# Fitting a minibinder to a mixed surface on a bacterial metallopeptidase

Burying a nonpolar side chain usually pays, while burying a charged one costs water that must be replaced by a suitable partner. This site on a bacterial metallopeptidase family protein poses both problems at once: its leucines, valine and tryptophan lie among arginines and glutamates.

The target sequence: MPHPKLLRLAETEVERARGQLPEEVRAASEECLVTYEDIEDALEEDDELPDDLLGLFEGYNRMDPLPAGPADMPRIRLFLDNLWDYASGDEHQYRKEVRVTWLHELGHYLGWGEEEIEALGLG

The starting binder, 91 residues long: MSKVLESLKELFIELLEKDVTDAEEISKRVVKAIKKFDPDDWSEQEQNQLILVKFLLKKMRGSSAEEIKKNMKEAIKILEGMIEEQKKEEQ

This is the structural model for those sequences.
């Protein structure tokens, strides 16, 4: 369970950042569920995950829109404890890293490779 | 920041003049052009506009040559609008 402060900051930042996206990109971003997690909880369910993940995209991507079962619906997982540690406990930096990580994973949904995402300053 | 937007605009104009309609080549050229600039210098708004440009390029995958040209022309219009907005803010 994420710390309530970290959860509130991340939810607020994702919604703010989404509202600033151009309409076509914003609409695409609404197709992905966002979950706010602690890495420790995620590792209890899947111990093969890297323990330093900041975010993770799962599910089908927009370029291969084959309908799969409900379990394949696209989602972006944000690991708030790791994001806070990455930001060295600074709230301004935390919000910045939340936005960057969310957009990074959205890039995977949009079908972009890592080099394309990094070129946009989302690495 | 207007430097990256102007560079991309000039690239799309060049690609249209040379009749380049290979979506993979266009995407590679765009990434190469963006990499010349430091993303730490971008405002959030500028980054969001670059994201939109990249989003439009991804729509070109599997498209006809005609659609690809149409999308590059649209990208030029978006870039021109953003460049003009930045010039107004500097005044």
């Amino acid at each position: 369970m994420p710390h309530p402060k970290l959860l509130r900051l991340a939810e607020t930042e994702v919604e703010r950042a989404r509202g600033q996206l151009p309409e076509e990109v914003r609409a695409a971003s609404e197709e992905c569920l966002v979950t706010y997690e602690d890495i420790e909880d995620a590792l209890e369910e899947d111990d093969e995950l890297p323990d330093d993940l900041l975010g993770l995209f799962e599910g089908y991507n927009r370029m291969d829109p084959l309908p799969a079962g409900p379990a394949d619906m696209p989602r972006i997982r944000l690991f708030l404890d790791n994001l806070w540690d990455y930001a060295s406990g600074d709230e301004h930096q935390y919000r910045k890293e939340v936005r960057v990580t969310w957009l990074h994973e959205l890039g995977h949904y949009l079908g972009w490779g890592e080099e394309e995402i990094e070129a946009l300053g989302l690495g | 920041m207007s430097k990256v937007l102007e560079s991309l605009k000039e690239l799309f104009i060049e690609l249209l003049e040379k009749d380049v309609t290979d979506a993979e080549e266009i995407s590679k050229r765009v990434v190469k052009a963006i990499k010349k600039f430091d993303p730490d210098d971008w405002s959030e708004q500028e980054q969001n506009q670059l994201i939109l440009v990249k989003f439009l390029l991804k729509k070109m995958r599997g498209s006809s040559a005609e659609e690809i040209k149409k999308n590059m022309k649209e990208a030029i219009k978006i870039l021109e609008g953003m460049i003009e907005e930045q010039k107004k803010e500097e005044q």

Every structure and effect described here is a model's prediction, with no experimental test behind it. Each variant is compared with the template, meaning the best design so far. The binder meets the target mainly through its third helix, with help from the second helix and the loop between them.

## Variant 1: Positions 48 and 52

Changing N to F at position 48 and L to Y at position 52 brings a large predicted loss. N48 hydrogen-bonds to target R99 and the backbone of Q20. F48 lies against both, and against A17, L21 and L103, but cannot form those bonds. Y52 keeps target P22 and loses V25. Unpaired polar groups or crowding could be responsible.

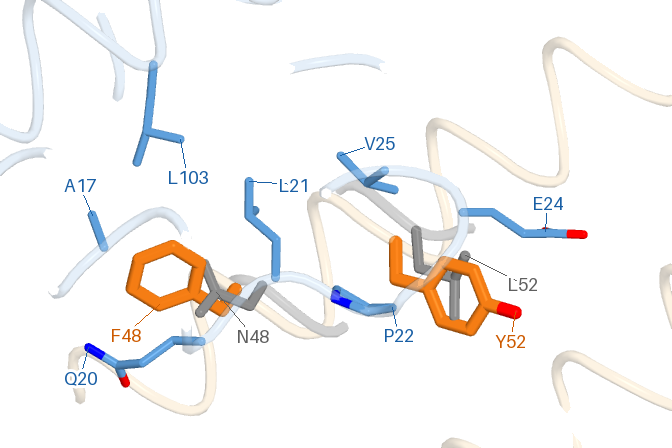
N to F at 48 and L to Y at 52 near target Q20, L21, P22 and V25, with old side chains gray, new ones orange and target residues blue. Dashes in these pictures mark polar contacts in a single prediction; only those that persist from model to model count as bonds in the text.

## Variant 2: Position 44

With E to R at position 44, predicted affinity falls sharply. E44 forms salt bridges with target R16 and R99. R44 finds new partners in target E13 and Q20, but puts a positive charge beside R99, and that repulsion probably outweighs them.

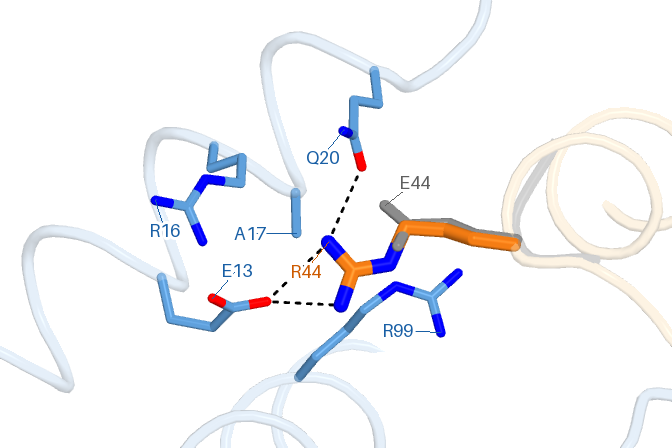
E to R at 44, with target E13, R16, Q20 and R99.

## Variant 3: Positions 33 and 44

A to V at position 33 and E to D at position 44 make a poorer predicted binder. The shorter D44 still pairs with target R99 but no longer reaches R16. Position 33 has no stable contact in either form, though valine could affect the binder's own helix.

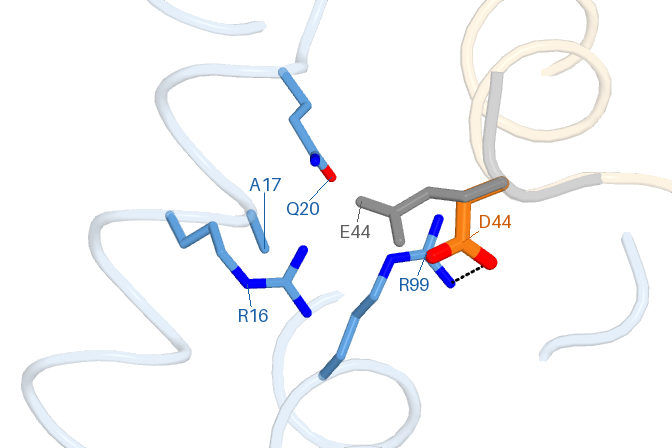
E to D at 44, with target R16 and R99.

## Variant 4: Positions 44 and 49

E to I at position 44, together with Q to W at position 49, gives a predicted loss. I44 rests against target R99 without either salt bridge. W49, like the glutamine before it, only grazes target P22, so its large ring buys little. Either mutation could carry the cost.

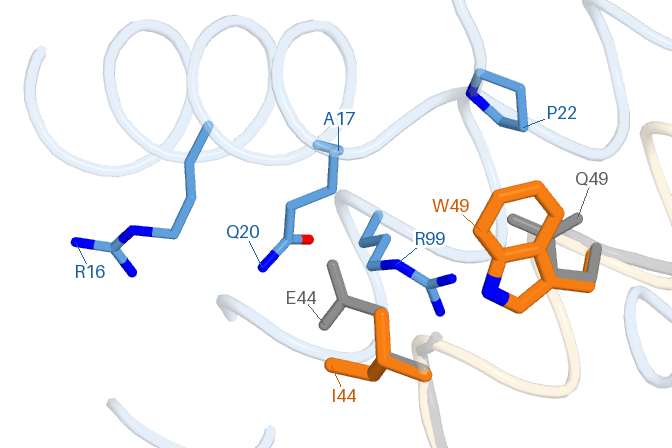
E to I at 44 and Q to W at 49, with target R16, P22 and R99.

## Variant 5: Positions 34 and 52

After I to L at position 34 and L to H at position 52, predicted affinity rises. L34 sits against target A119, as isoleucine did. H52 retains target P22 and V25 and adds a hydrogen bond to E24. A polar ring plausibly suits this border between nonpolar and acidic surface, though the two effects cannot be separated. Both mutations enter the template.

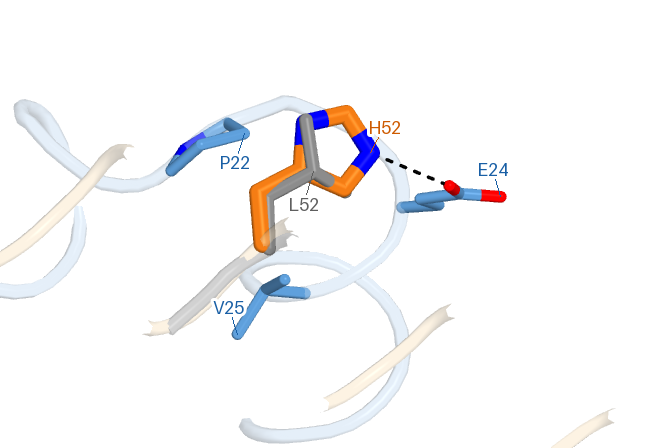
L to H at 52, with target P22, E24 and V25.

## Variant 6: Positions 54 and 55

K to D at position 54 and F to Y at position 55 leave predicted affinity about level. Position 54 trades its salt bridge with target E116 for a like-charge encounter, but gains a hydrogen bond to W112. Y55 loses target A28 and hydrogen-bonds to R62, while binder K58 takes over the pairing with E116. These shifts may cancel, and the template stays.

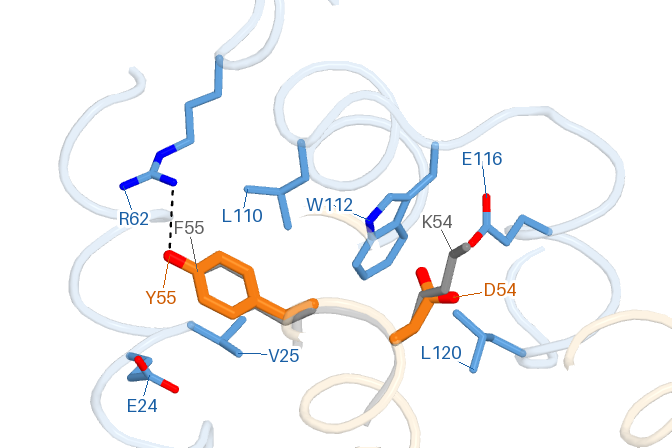
K to D at 54 and F to Y at 55, with target R62, W112 and E116.

## Variant 7: Positions 39 and 56

A predicted loss follows P to M at position 39 and L to K at position 56. P39 rests on target G121; methionine does not stay there, and binder W42 loses target L120. K56 gains a salt bridge with target E24, which does not rescue the pair. Proline's rigidity may help position the loop.

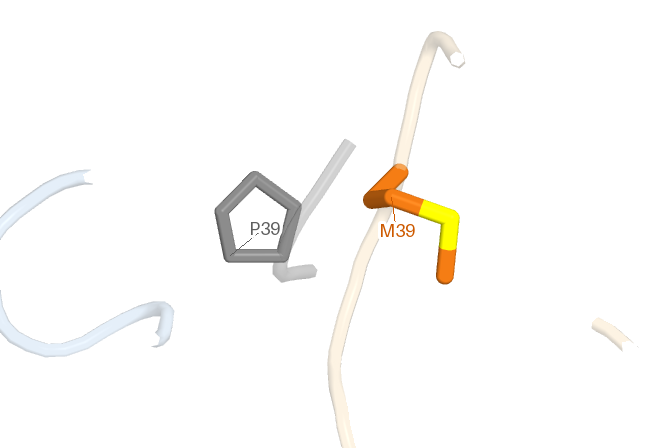
P to M at 39, with the old binder overlaid on the new pose and no target residue near enough to show.

## Variant 8: Positions 48 and 59

N to L at position 48 and K to Q at position 59 yield a poorer predicted binder. L48 touches target Q20 but gives up both hydrogen bonds, and binder Q47 loses its bond to target R99. Q59 drops a salt bridge with target E24. Both nonpolar replacements of N48 have now accompanied losses, suggesting that its amide matters, although neither was tried alone.

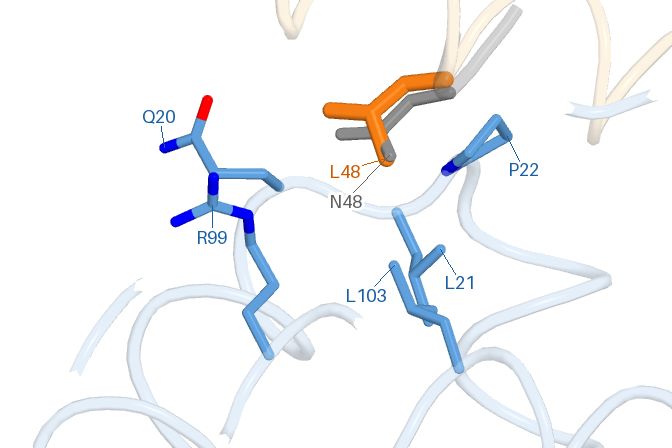
N to L at 48, with target Q20 and R99.

## Variant 9: Position 59

K to E at position 59 produces a predicted gain. The salt bridge with target E24 gives way to contact with M63, and binder H52 loses its hold on target E24 and V25. These contacts do not explain the gain, but the lysine's ion pair is evidently dispensable. E59 is carried forward.

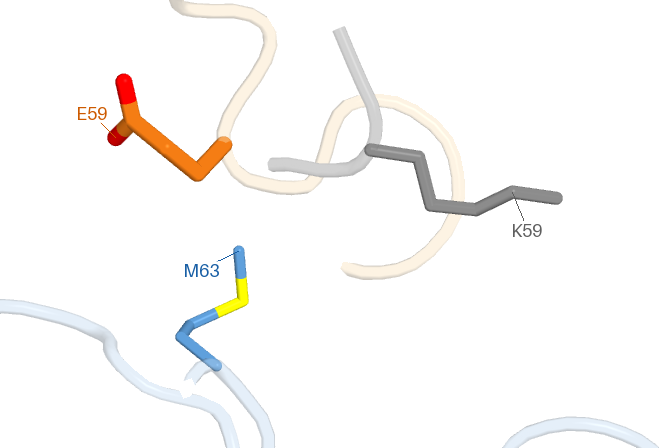
K to E at 59 beside target M63, with the old binder overlaid on the new pose.

## Variant 10: Positions 54 and 58

K to M at position 54 and K to Q at position 58 make a better predicted binder. M54 covers the same target residues as lysine, W112, E116 and L120, without the salt bridge. K58 has no stable contact in the template, whereas Q58 settles against target M63, G111 and W112. Binder I51 also picks up target L103 and L120, and H52 regains its bond to E24. Neutral side chains may be cheaper to bury around the tryptophan. The template takes both mutations.

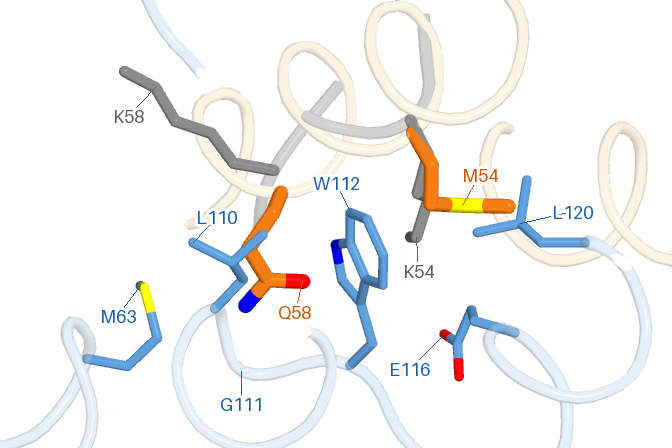
K to M at 54 and K to Q at 58, with target M63, W112, E116 and L120.

## Variant 11: Position 34

Predicted affinity falls steeply with L to P at position 34. The contact with target A119 disappears, and binder P39 and W42 come away from target G121 and L120, with binder F37 moving in. Proline lacks the backbone NH that a helix needs, so it probably distorts the second helix and the following loop.

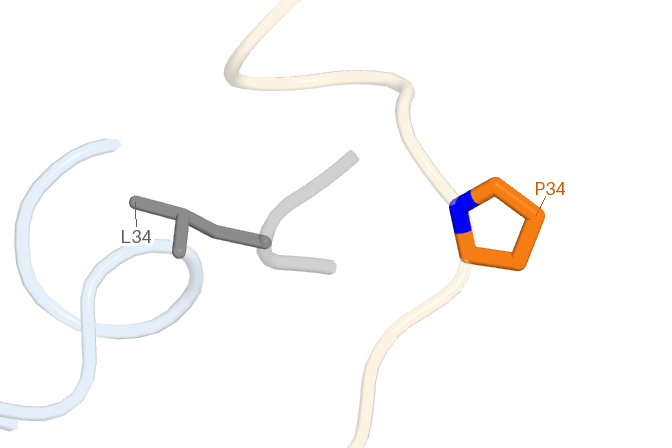
L to P at 34, with the old binder overlaid on the new pose and no target residue within drawing range.

## Variant 12: Positions 27 and 78

S to R at position 27 and I to V at position 78 cause no clear change in predicted affinity. R27 replaces a hydrogen bond to target E116 with a salt bridge, while position 78 remains off the interface. Competition from water may limit the ion pair's value. Neither mutation is kept.

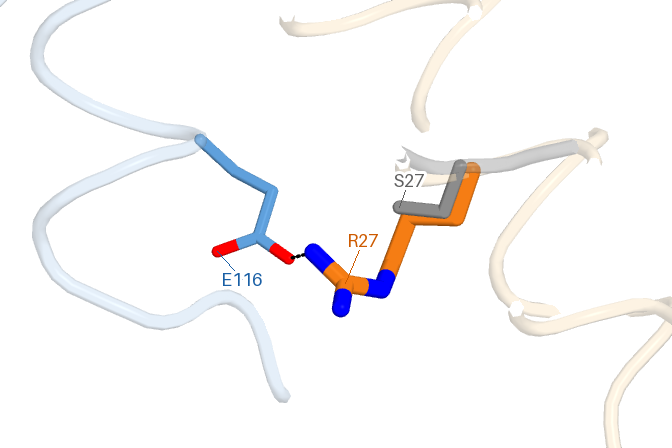
S to R at 27, with target E116.

## Variant 13: Positions 44 and 51

With E to A at position 44 and I to V at position 51, predicted affinity holds steady. A44 gives up both salt bridges, and V51 keeps target W112 and L120 but loses V25, L103 and L122. The contacts do not account for this tolerance. E44's ion pairs appear optional here, so their removal may not fully explain variants 3 and 4. The template is unchanged.

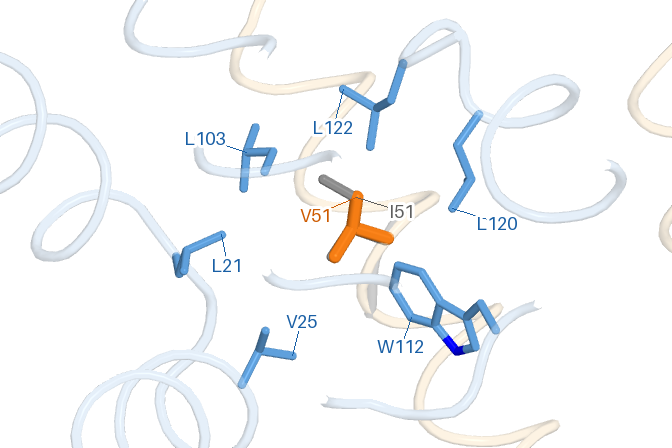
I to V at 51, with target V25, L103, W112, L120 and L122.

## Variant 14: Positions 58 and 74

Q to A at position 58 and E to K at position 74 give a comparable predicted binder. A58 largely withdraws from target M63, G111 and W112, while K74 turns a repulsion with target E24 into a salt bridge. The effects may offset each other, or both may be small. The template keeps Q58 and E74.

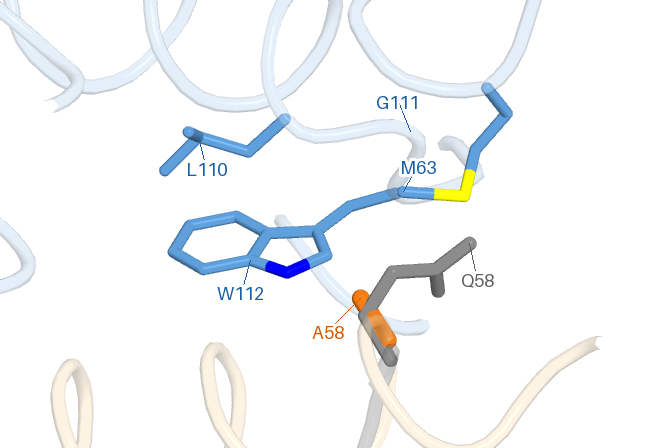
Q to A at 58, with target M63, G111 and W112.

## Variant 15: Position 86

Q to R at position 86 leaves predicted affinity essentially where it was. Neither side chain, on the fourth helix, makes lasting contact with the target, and the mutation is not retained.

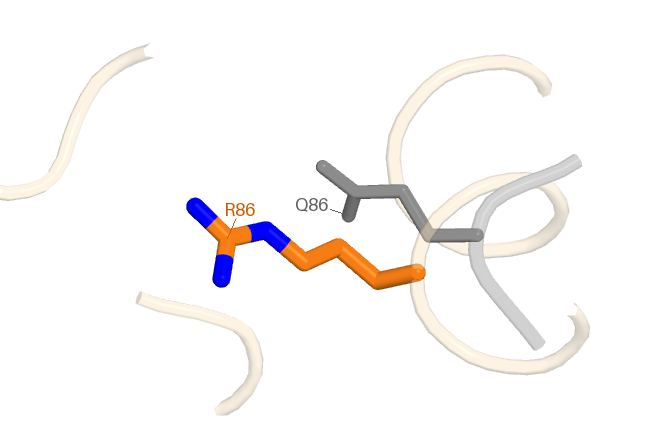
Q to R at 86, with the old binder overlaid on the new pose and no target residue close enough to appear.

## Variant 16: Positions 54 and 59

M to Y at position 54 and E to W at position 59 lead to a predicted loss. Y54 meets the same target residues as methionine, and W59 merely brushes target M63. Elsewhere, binder S27 loses its bond to target E116 and binder I51 loses target L103. The bulky rings may shift the fit without adding useful contact.

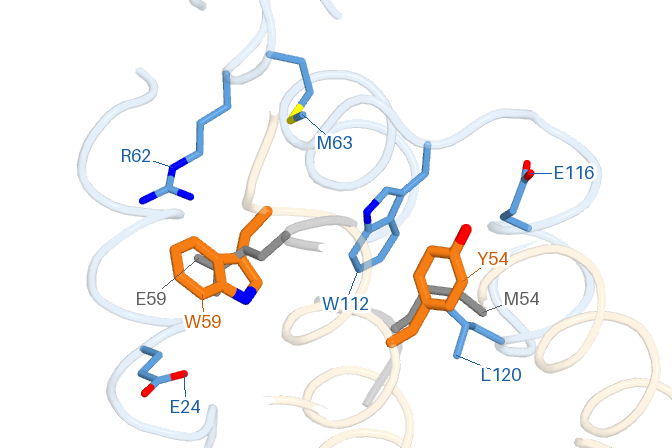
M to Y at 54 and E to W at 59, with target M63, W112, E116 and L120.

## Variant 17: Positions 47 and 55

For Q to N at position 47 and F to I at position 55, predicted affinity falls. N47 preserves the hydrogen bonds to target R99 and the L120 backbone. I55 keeps target V25 and L110 and adds W112, but loses E24, A28 and R62. Losing the broad aromatic face is the likelier cause, though it is not isolated.

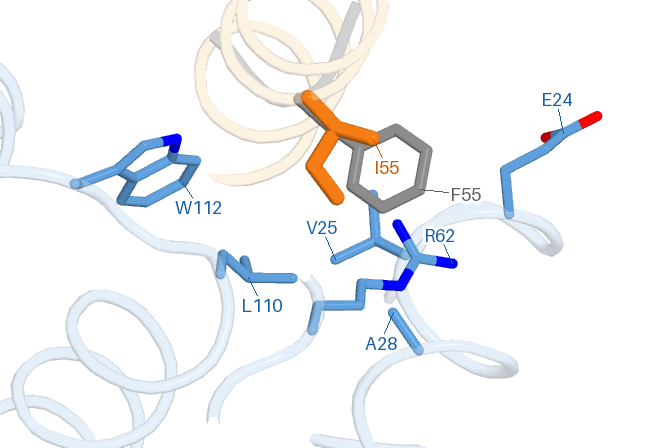
F to I at 55, with target V25, A28, R62, L110 and W112.

## What this target wants from a binder

The best design comes from variant 10 and carries L34, H52, M54, Q58 and E59. It shows a large predicted gain over the start, with a confidently modelled interface.

Its sequence: MSKVLESLKELFIELLEKDVTDAEEISKRVVKALKKFDPDDWSEQEQNQLIHVMFLLQEMRGSSAEEIKKNMKEAIKILEGMIEEQKKEEQ

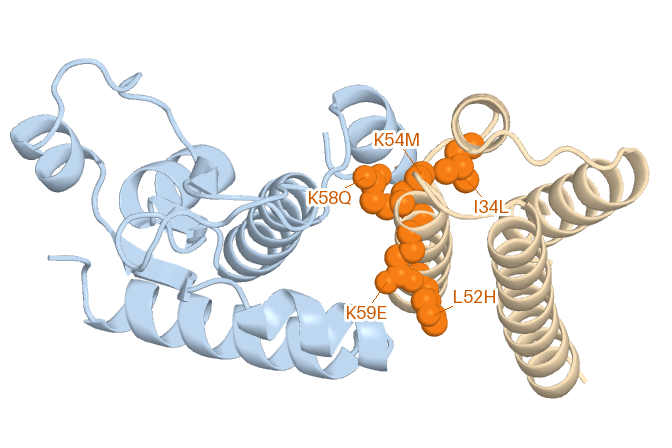
The final complex, with the target pale blue, the binder pale orange and side chains that differ from the start as orange spheres.

The predictions favor a nonpolar center on the binder's third helix: I or V at 51 against target W112 and L120, flexible M at 54 beside them, and an aromatic ring at 55 over target V25 and L110. Around it they favor neutral polar groups, with Q47 and N48 bonding to target R99 and nearby backbone, H52 beside target E24, and Q58 by target W112. Position 59 does better with E than K. Binder L34, P39 and W42 cover the target's A119 to G121 stretch. Much of this evidence comes from paired mutations, so individual preferences are tentative.

The clearest things to avoid are arginine at 44, where E or A is accommodated, and proline at 34. Nonpolar replacements for N48, removal of P39, and bulky rings at 54 and 59 also accompany predicted losses. An extra salt bridge is no guarantee: those added at binder positions 27, 56 and 74 all come in variants without a predicted gain.